# Reading a minibinder interface on a primase/polymerase domain

The target is the N-terminal region of a bifunctional DNA primase/polymerase from Amycolatopsis tolypomycina.

Target sequence: MRGPALKPSRGNLAMPIAASRHRTESLLDAAVAYAELGWPVLPGPVCDGLASWHPVTVEPLGCCEPTADDEQATTDLTVIAEWWALYPRIILTAVGELFDVLRVPTPAASQITGLMSLPVGPVALAADGVRFFIERGAALAPELTKVHGVELLRPGGLTPLPPSRVKPGVVSWWISPTATKGRLGDAVRIQAALIEFMRAGTHARTTNPGRRDGEPVGRA

Starting binder, 63 residues: MSIYQEYLRLSDEFQDLIAKIYDSDDGSDAELIKQAMAIKDRKFELTVEYVSNPNFAKLEKEA

The target's site combines strand residues, including Leu125 and Ser172 through Ile175, with helical residues such as Thr113, Met116 and Ala179, and loop residues such as Ser176 and Lys181. The binder meets it with its first two helices.

Every structure and binding effect described here is predicted by computation, not measured. Mutations are always in the binder, and each mutant is compared with the template, the best design so far.

## 1. Ala19→Ser and Met37→Asp

What happens when Ala19→Ser and Met37→Asp make two marginal positions polar? The pair is expected to enhance affinity. On helix 1, Ala19 only grazes the target's Ala179 and Lys181, whereas serine hydrogen-bonds to that lysine. On helix 2, Asp37 gives up a faint touch on the target's Met116. The new bond plausibly helps, though neither mutation is tested alone. This mutant becomes the template.

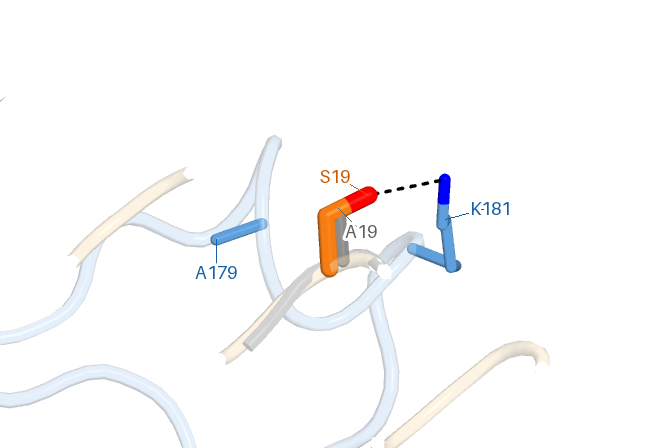
Ala19→Ser near the target's Ala179 and Lys181, with the old side chain gray, the new one orange and target residues blue. The close-ups each come from a single predicted structure, whose polar contacts are dashed; the description keeps to bonds found in a majority of the models.

## 2. Ser19→Leu and Val48→Ala

How does the binder respond to Ser19→Leu with Val48→Ala? Affinity is expected to fall sharply, and no reliable binding arrangement emerges. Leucine cannot reproduce serine's bond to the target's Lys181, and alanine offers less surface than the valine resting on the target's Thr106 and Leu125. Either could matter.

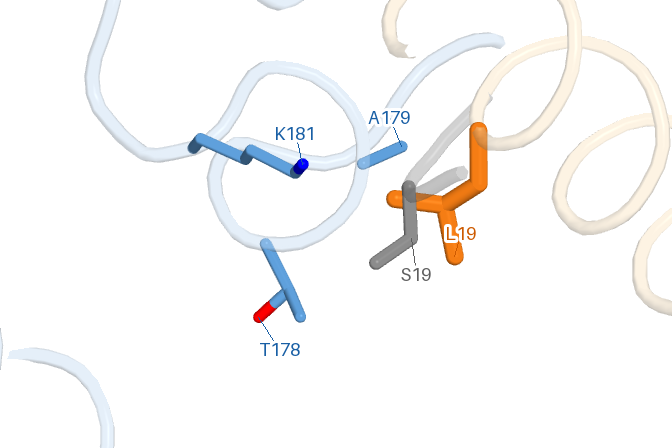
Ser19→Leu beside the target's Thr178, Ala179 and Lys181.

## 3. Gln15→Asn and Lys40→Asn

Can Gln15→Asn and Lys40→Asn do the same work with shorter side chains? Together they are expected to reduce affinity greatly. Asn15 keeps glutamine's bonds to the target backbone at Trp174 and Ser176. Asn40 bonds to the target's Thr113 and Trp174, but drops lysine's bond to the Gly114 backbone. The binder's Lys43 also loses its bonds to the target's Trp173 and Trp174 backbone, so the cost may extend beyond the mutated positions.

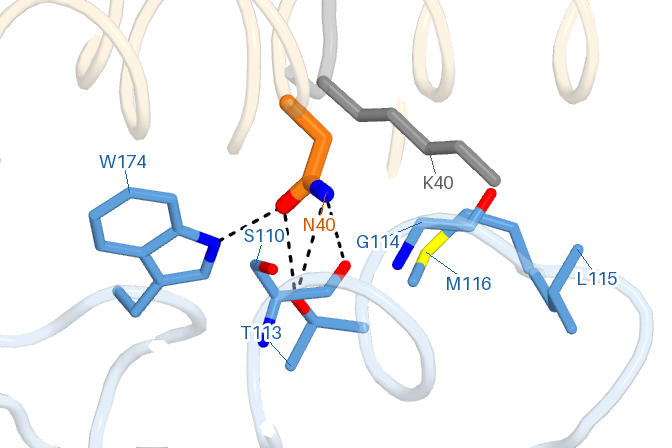
Lys40→Asn among the target's Thr113, Gly114 and Trp174.

## 4. Tyr7→Phe, Phe14→Tyr and Lys40→Arg

What follows from three conservative swaps, Tyr7→Phe, Phe14→Tyr and Lys40→Arg? A large loss of affinity is predicted, with no dependable model of the complex. Position 7 loses the hydroxyl that bonds to the target's Ser172, while position 14 gains one where its ring meets the target's Trp174 and Ile175. Arginine also enlarges the charged tip at 40. Their effects cannot be separated.

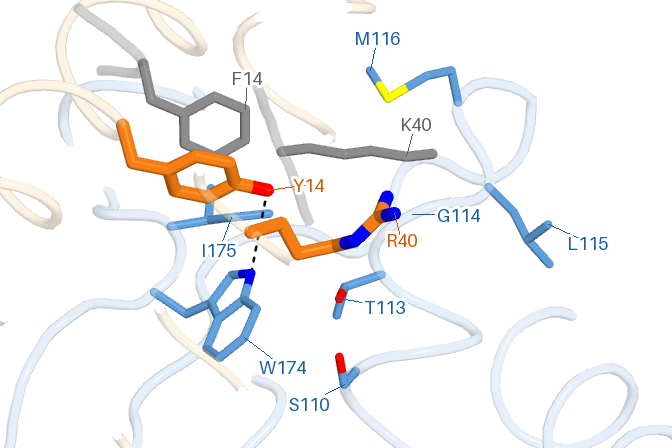
Lys40→Arg and Phe14→Tyr near the target's Thr113, Trp174 and Ile175.

## 5. Phe14→Leu and Phe44→Tyr

What do Phe14→Leu and Phe44→Tyr make of two interface rings? They are expected to reduce affinity severely, leaving the binder's placement uncertain. In the template, Phe44 nestles among the target's Ala109, Ser110, Thr113, Leu125 and Trp174. A hydroxyl may fit poorly there, and leucine at 14 lacks a flat face to present to the target's tryptophan.

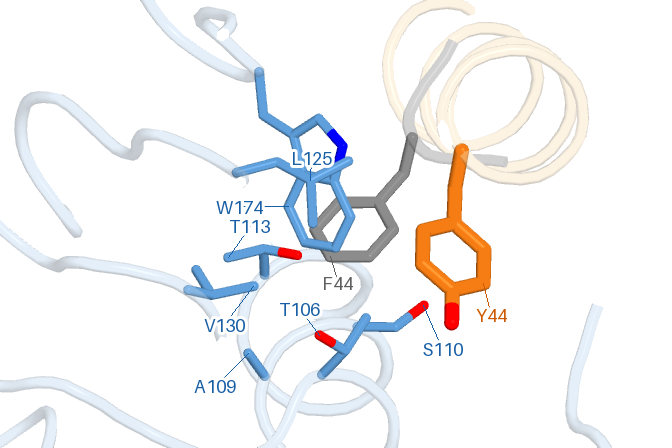
Phe44→Tyr amid the target's Ala109, Thr113, Leu125 and Trp174.

## 6. Phe44→Glu, Glu60→Arg and Lys61→Asn

How do Phe44→Glu, Glu60→Arg and Lys61→Asn fare? Predicted affinity drops steeply. Of the ring's partners, Glu44 retains only the target's Trp174, and the binder's Tyr7 and Lys40 lose hydrogen bonds. Positions 60 and 61, on helix 3, have little contact before or after, so charge replacing a greasy ring at 44 is the likelier cause.

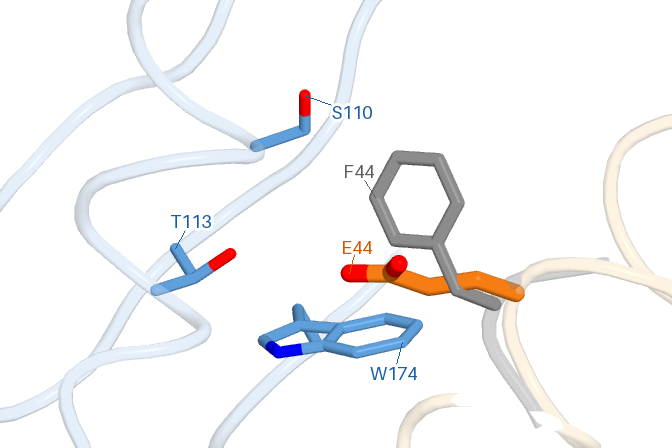
Phe44→Glu near the target's Ser110, Thr113 and Trp174, with the old binder laid onto the new pose.

## 7. Ser19→Ala and Lys40→Asn

What if Ser19→Ala restores the original residue alongside Lys40→Asn? This is expected to reduce affinity substantially. Ala19 rests on the target's Ala179 but cannot bond to its Lys181. Asn40 still leans on the target's Trp174, without any of lysine's hydrogen bonds. Losing polar links on both helices probably contributes.

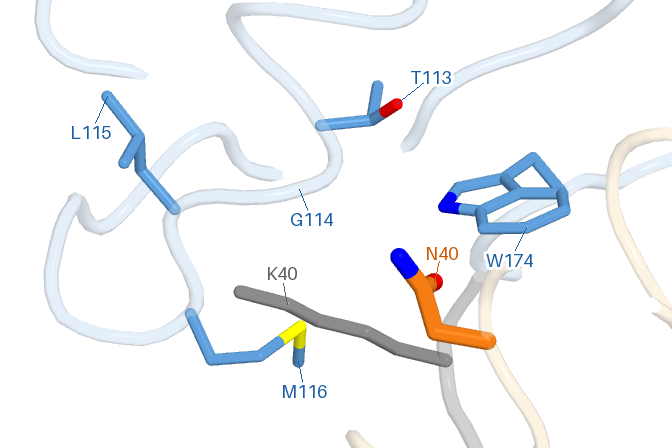
Lys40→Asn beside the target's Thr113, Gly114 and Trp174.

## 8. Tyr7→Phe, Gln15→Arg and Ser52→Ala

Where do Tyr7→Phe, Gln15→Arg and Ser52→Ala leave the binder? Its expected affinity is far lower, and no convincing complex forms. Ser52 has no lasting target contact to lose. Suspicion falls on the missing hydroxyl at 7 and on arginine, which can donate hydrogen bonds but, unlike glutamine, cannot accept them from the target backbone.

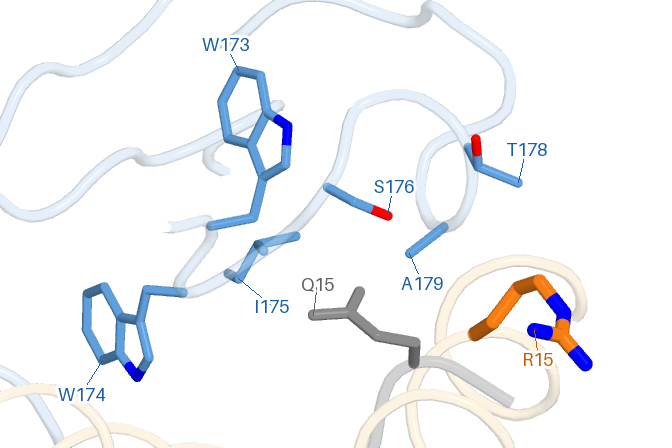
Gln15→Arg near the target's Trp174, Ser176 and Ala179.

## 9. Phe14→Ile and Thr47→Ile

Does isoleucine suit both positions in Phe14→Ile and Thr47→Ile? The combination is expected to reduce affinity markedly. Ile47 keeps the target's Leu125 and trades Ser172 for Trp174, but Ile14 no longer holds any steady contact. Its binder neighbour Gln15 also loses both bonds to the target backbone, suggesting that the ring helps seat helix 1.

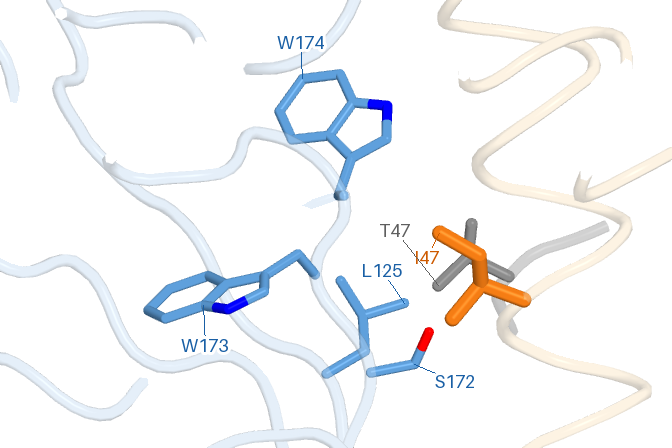
Thr47→Ile beside the target's Leu125, Ser172 and Trp174.

## 10. Asp23→Gly, Lys40→Arg and Lys43→Glu

What comes of rearranging charges through Asp23→Gly, Lys40→Arg and Lys43→Glu? Affinity is expected to stay about the same, so the template stands. The salt bridge to the target's Lys181 disappears, as do both lysines' backbone bonds. Arg40 still lies against the target's Trp174, and Glu43 hydrogen-bonds to it. The contacts do not explain why these losses cost so little.

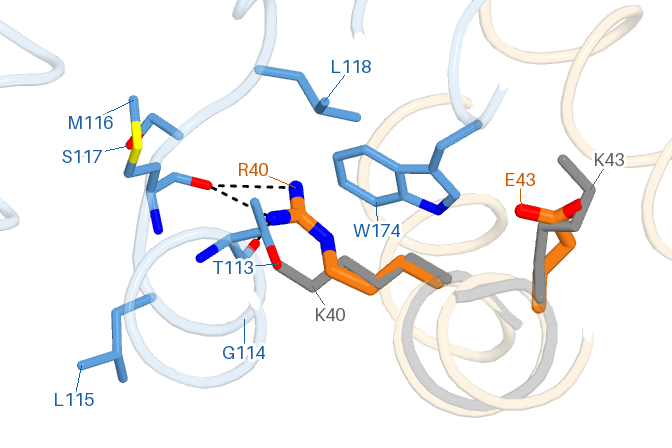
Lys40→Arg and Lys43→Glu around the target's Thr113, Gly114 and Trp174.

## 11. Tyr22→Asn, Phe44→His and Lys61→Tyr

What is the effect of Tyr22→Asn, Phe44→His and Lys61→Tyr? The model predicts much weaker binding and cannot place the binder with confidence. Tyr22 normally spreads across the target's Thr180, Lys181 and Arg183, a surface asparagine is probably too small to cover. Histidine brings polarity into Phe44's largely nonpolar surroundings, while Lys61 has only glancing contacts to lose.

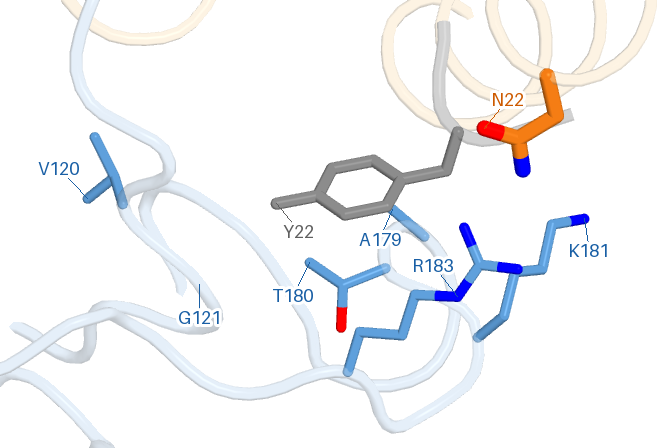
Tyr22→Asn near the target's Thr180, Lys181 and Arg183, with the mutant laid onto the earlier design's pose.

## 12. Gln15→Lys and Lys40→Gly

How does the interface take Gln15→Lys with Lys40→Gly? These are expected to reduce affinity drastically. Both original residues bond to the target backbone, whereas neither replacement keeps a steady contact. The binder shifts, and its Lys43 and Phe44 lose packing. Glycine may also weaken helix 2.

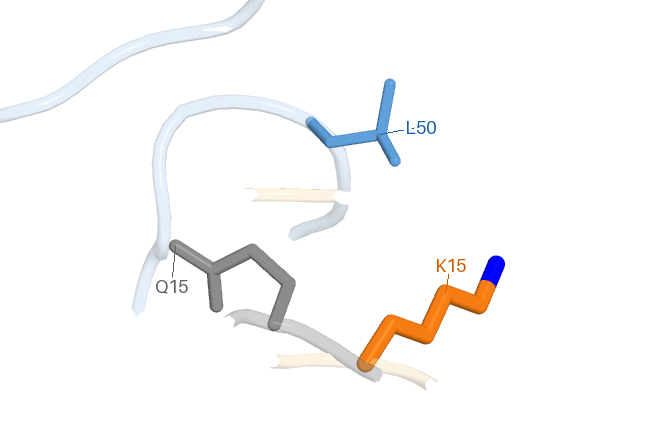
Gln15→Lys with the target's Leu50, showing the old binder laid onto the new pose.

## 13. Ser11→Lys, Lys40→Asn and Lys43→Tyr

What do Ser11→Lys, Lys40→Asn and Lys43→Tyr produce together? They are expected to enhance affinity, and this mutant takes over as the template. Lys11 reaches the target's Ser172 with a hydrogen bond that serine lacks. Asn40 leaves the target's Thr113 and Gly114 but bonds to and packs against Trp174. Tyr43 preserves lysine's bonds to the target's Trp173 and Trp174 backbone while setting a ring against Trp174.

The binder's Phe44 exchanges the target's Ser110 and Thr113 for Thr106 and Ile112, and its Val51 gains a main-chain bond to the target's Val170. No single mutation earns the credit. Since Asn40 also appears in mutants 3 and 7, its value seems to depend on its company.

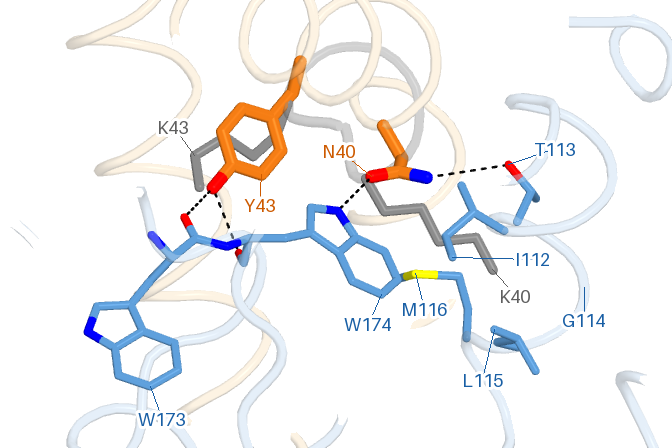
Lys40→Asn and Lys43→Tyr near the target's Thr113, Trp173 and Trp174.

## 14. Ser19→Arg, Asp37→Glu and Lys61→Asn

Do Ser19→Arg, Asp37→Glu and Lys61→Asn move the balance? Expected affinity is essentially unchanged, and the template is kept. Arg19 forfeits the bond to the target's Lys181, while the longer Glu37 settles onto the target's Thr113 and Met116, perhaps compensating. Position 61 stays out of contact.

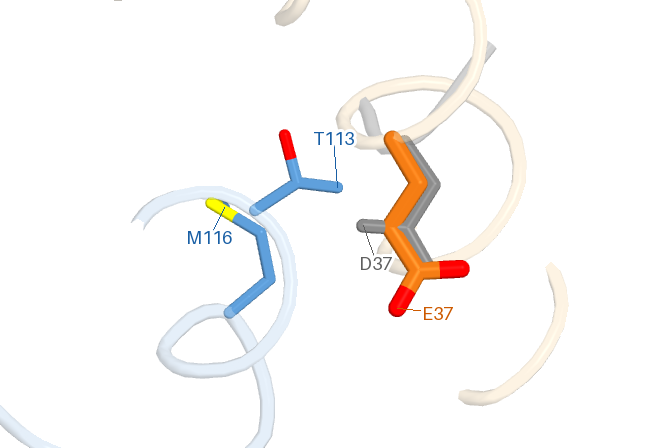
Asp37→Glu beside the target's Thr113 and Met116.

## 15. Phe14→Leu, Asp23→Gln and Ile33→Ser

What about Phe14→Leu, Asp23→Gln and Ile33→Ser? This set is expected to reduce affinity heavily. Leu14 retains the target's Met116 but loses Trp174 and Ile175, and the binder's Lys11 loses its hydrogen bond. Gln23 gives up the salt bridge, and Ser33 a slight touch. Because mutant 10 tolerates losing that bridge, the missing ring is the stronger suspect.

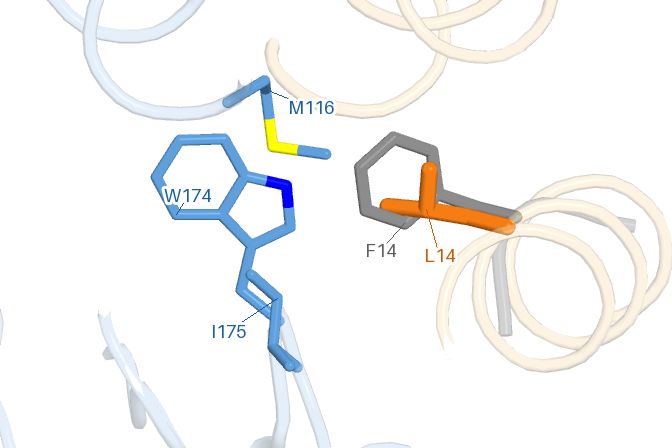
Phe14→Leu near the target's Met116, Trp174 and Ile175.

## 16. Phe14→Tyr, Tyr43→Asp and Glu60→His

How do Phe14→Tyr, Tyr43→Asp and Glu60→His play out? Far weaker binding is predicted, without a trustworthy pose. Tyr14 adds a hydroxyl at a nonpolar contact, and Asp43 may be too short to replace tyrosine's packing and bonds at the target's Trp173 and Trp174. Glu60 makes no steady target contact in the template.

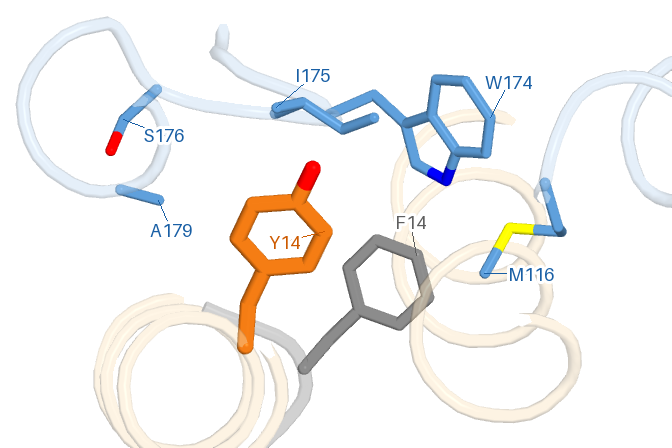
Phe14→Tyr near the target's Met116, Trp174 and Ile175, with the mutant laid onto the earlier design's pose.

## 17. Gln15→Asn and Phe56→Pro

What changes with Gln15→Asn and Phe56→Pro? Affinity is expected to hold roughly level, so neither is carried forward. Asn15 keeps both bonds to the target backbone, trading a side-chain bond to Ser176 for packing on Ala179. On helix 3, Pro56 picks up the target's Arg165. The shorter amide appears adequate here.

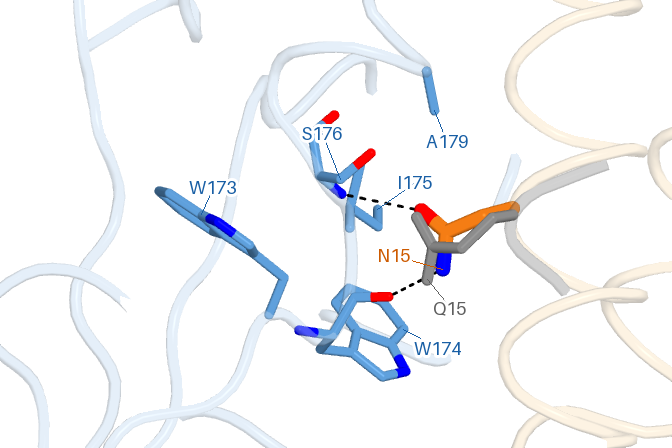
Gln15→Asn beside the target's Trp174, Ser176 and Ala179.

## What this target wants

The best design is mutant 13, carrying Ser11→Lys, Ala19→Ser, Met37→Asp, Lys40→Asn and Lys43→Tyr. Its interface is confidently modelled, and it is expected to bind more tightly than the start.

Final binder: MSIYQEYLRLKDEFQDLISKIYDSDDGSDAELIKQADAINDRYFELTVEYVSNPNFAKLEKEA

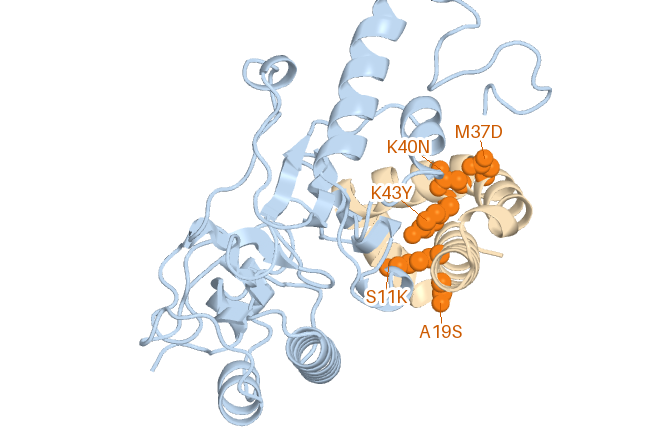
The final complex, with the target pale blue, the binder pale orange and side chains that differ from the start as orange spheres.

The predictions favor a binder that surrounds the target's Trp174, with phenylalanine at 14 and 44 and, in the best design, Asn40 and Tyr43. They favor an amide at 15 for the target backbone, and Tyr7 and Lys11 for the target's Ser172. The binder's Ile18, Tyr22, Thr47, Tyr50 and Val51 extend the packing. Its Ser19 and Asp23 engage the target's Lys181, though each can be replaced in some combinations.

The predictions disfavor replacing either phenylalanine, even with tyrosine, removing Tyr7's hydroxyl, or putting a positive charge at 15. Each of these is seen only alongside other mutations, so the warnings are inferences, strongest for the two rings at 14 and 44.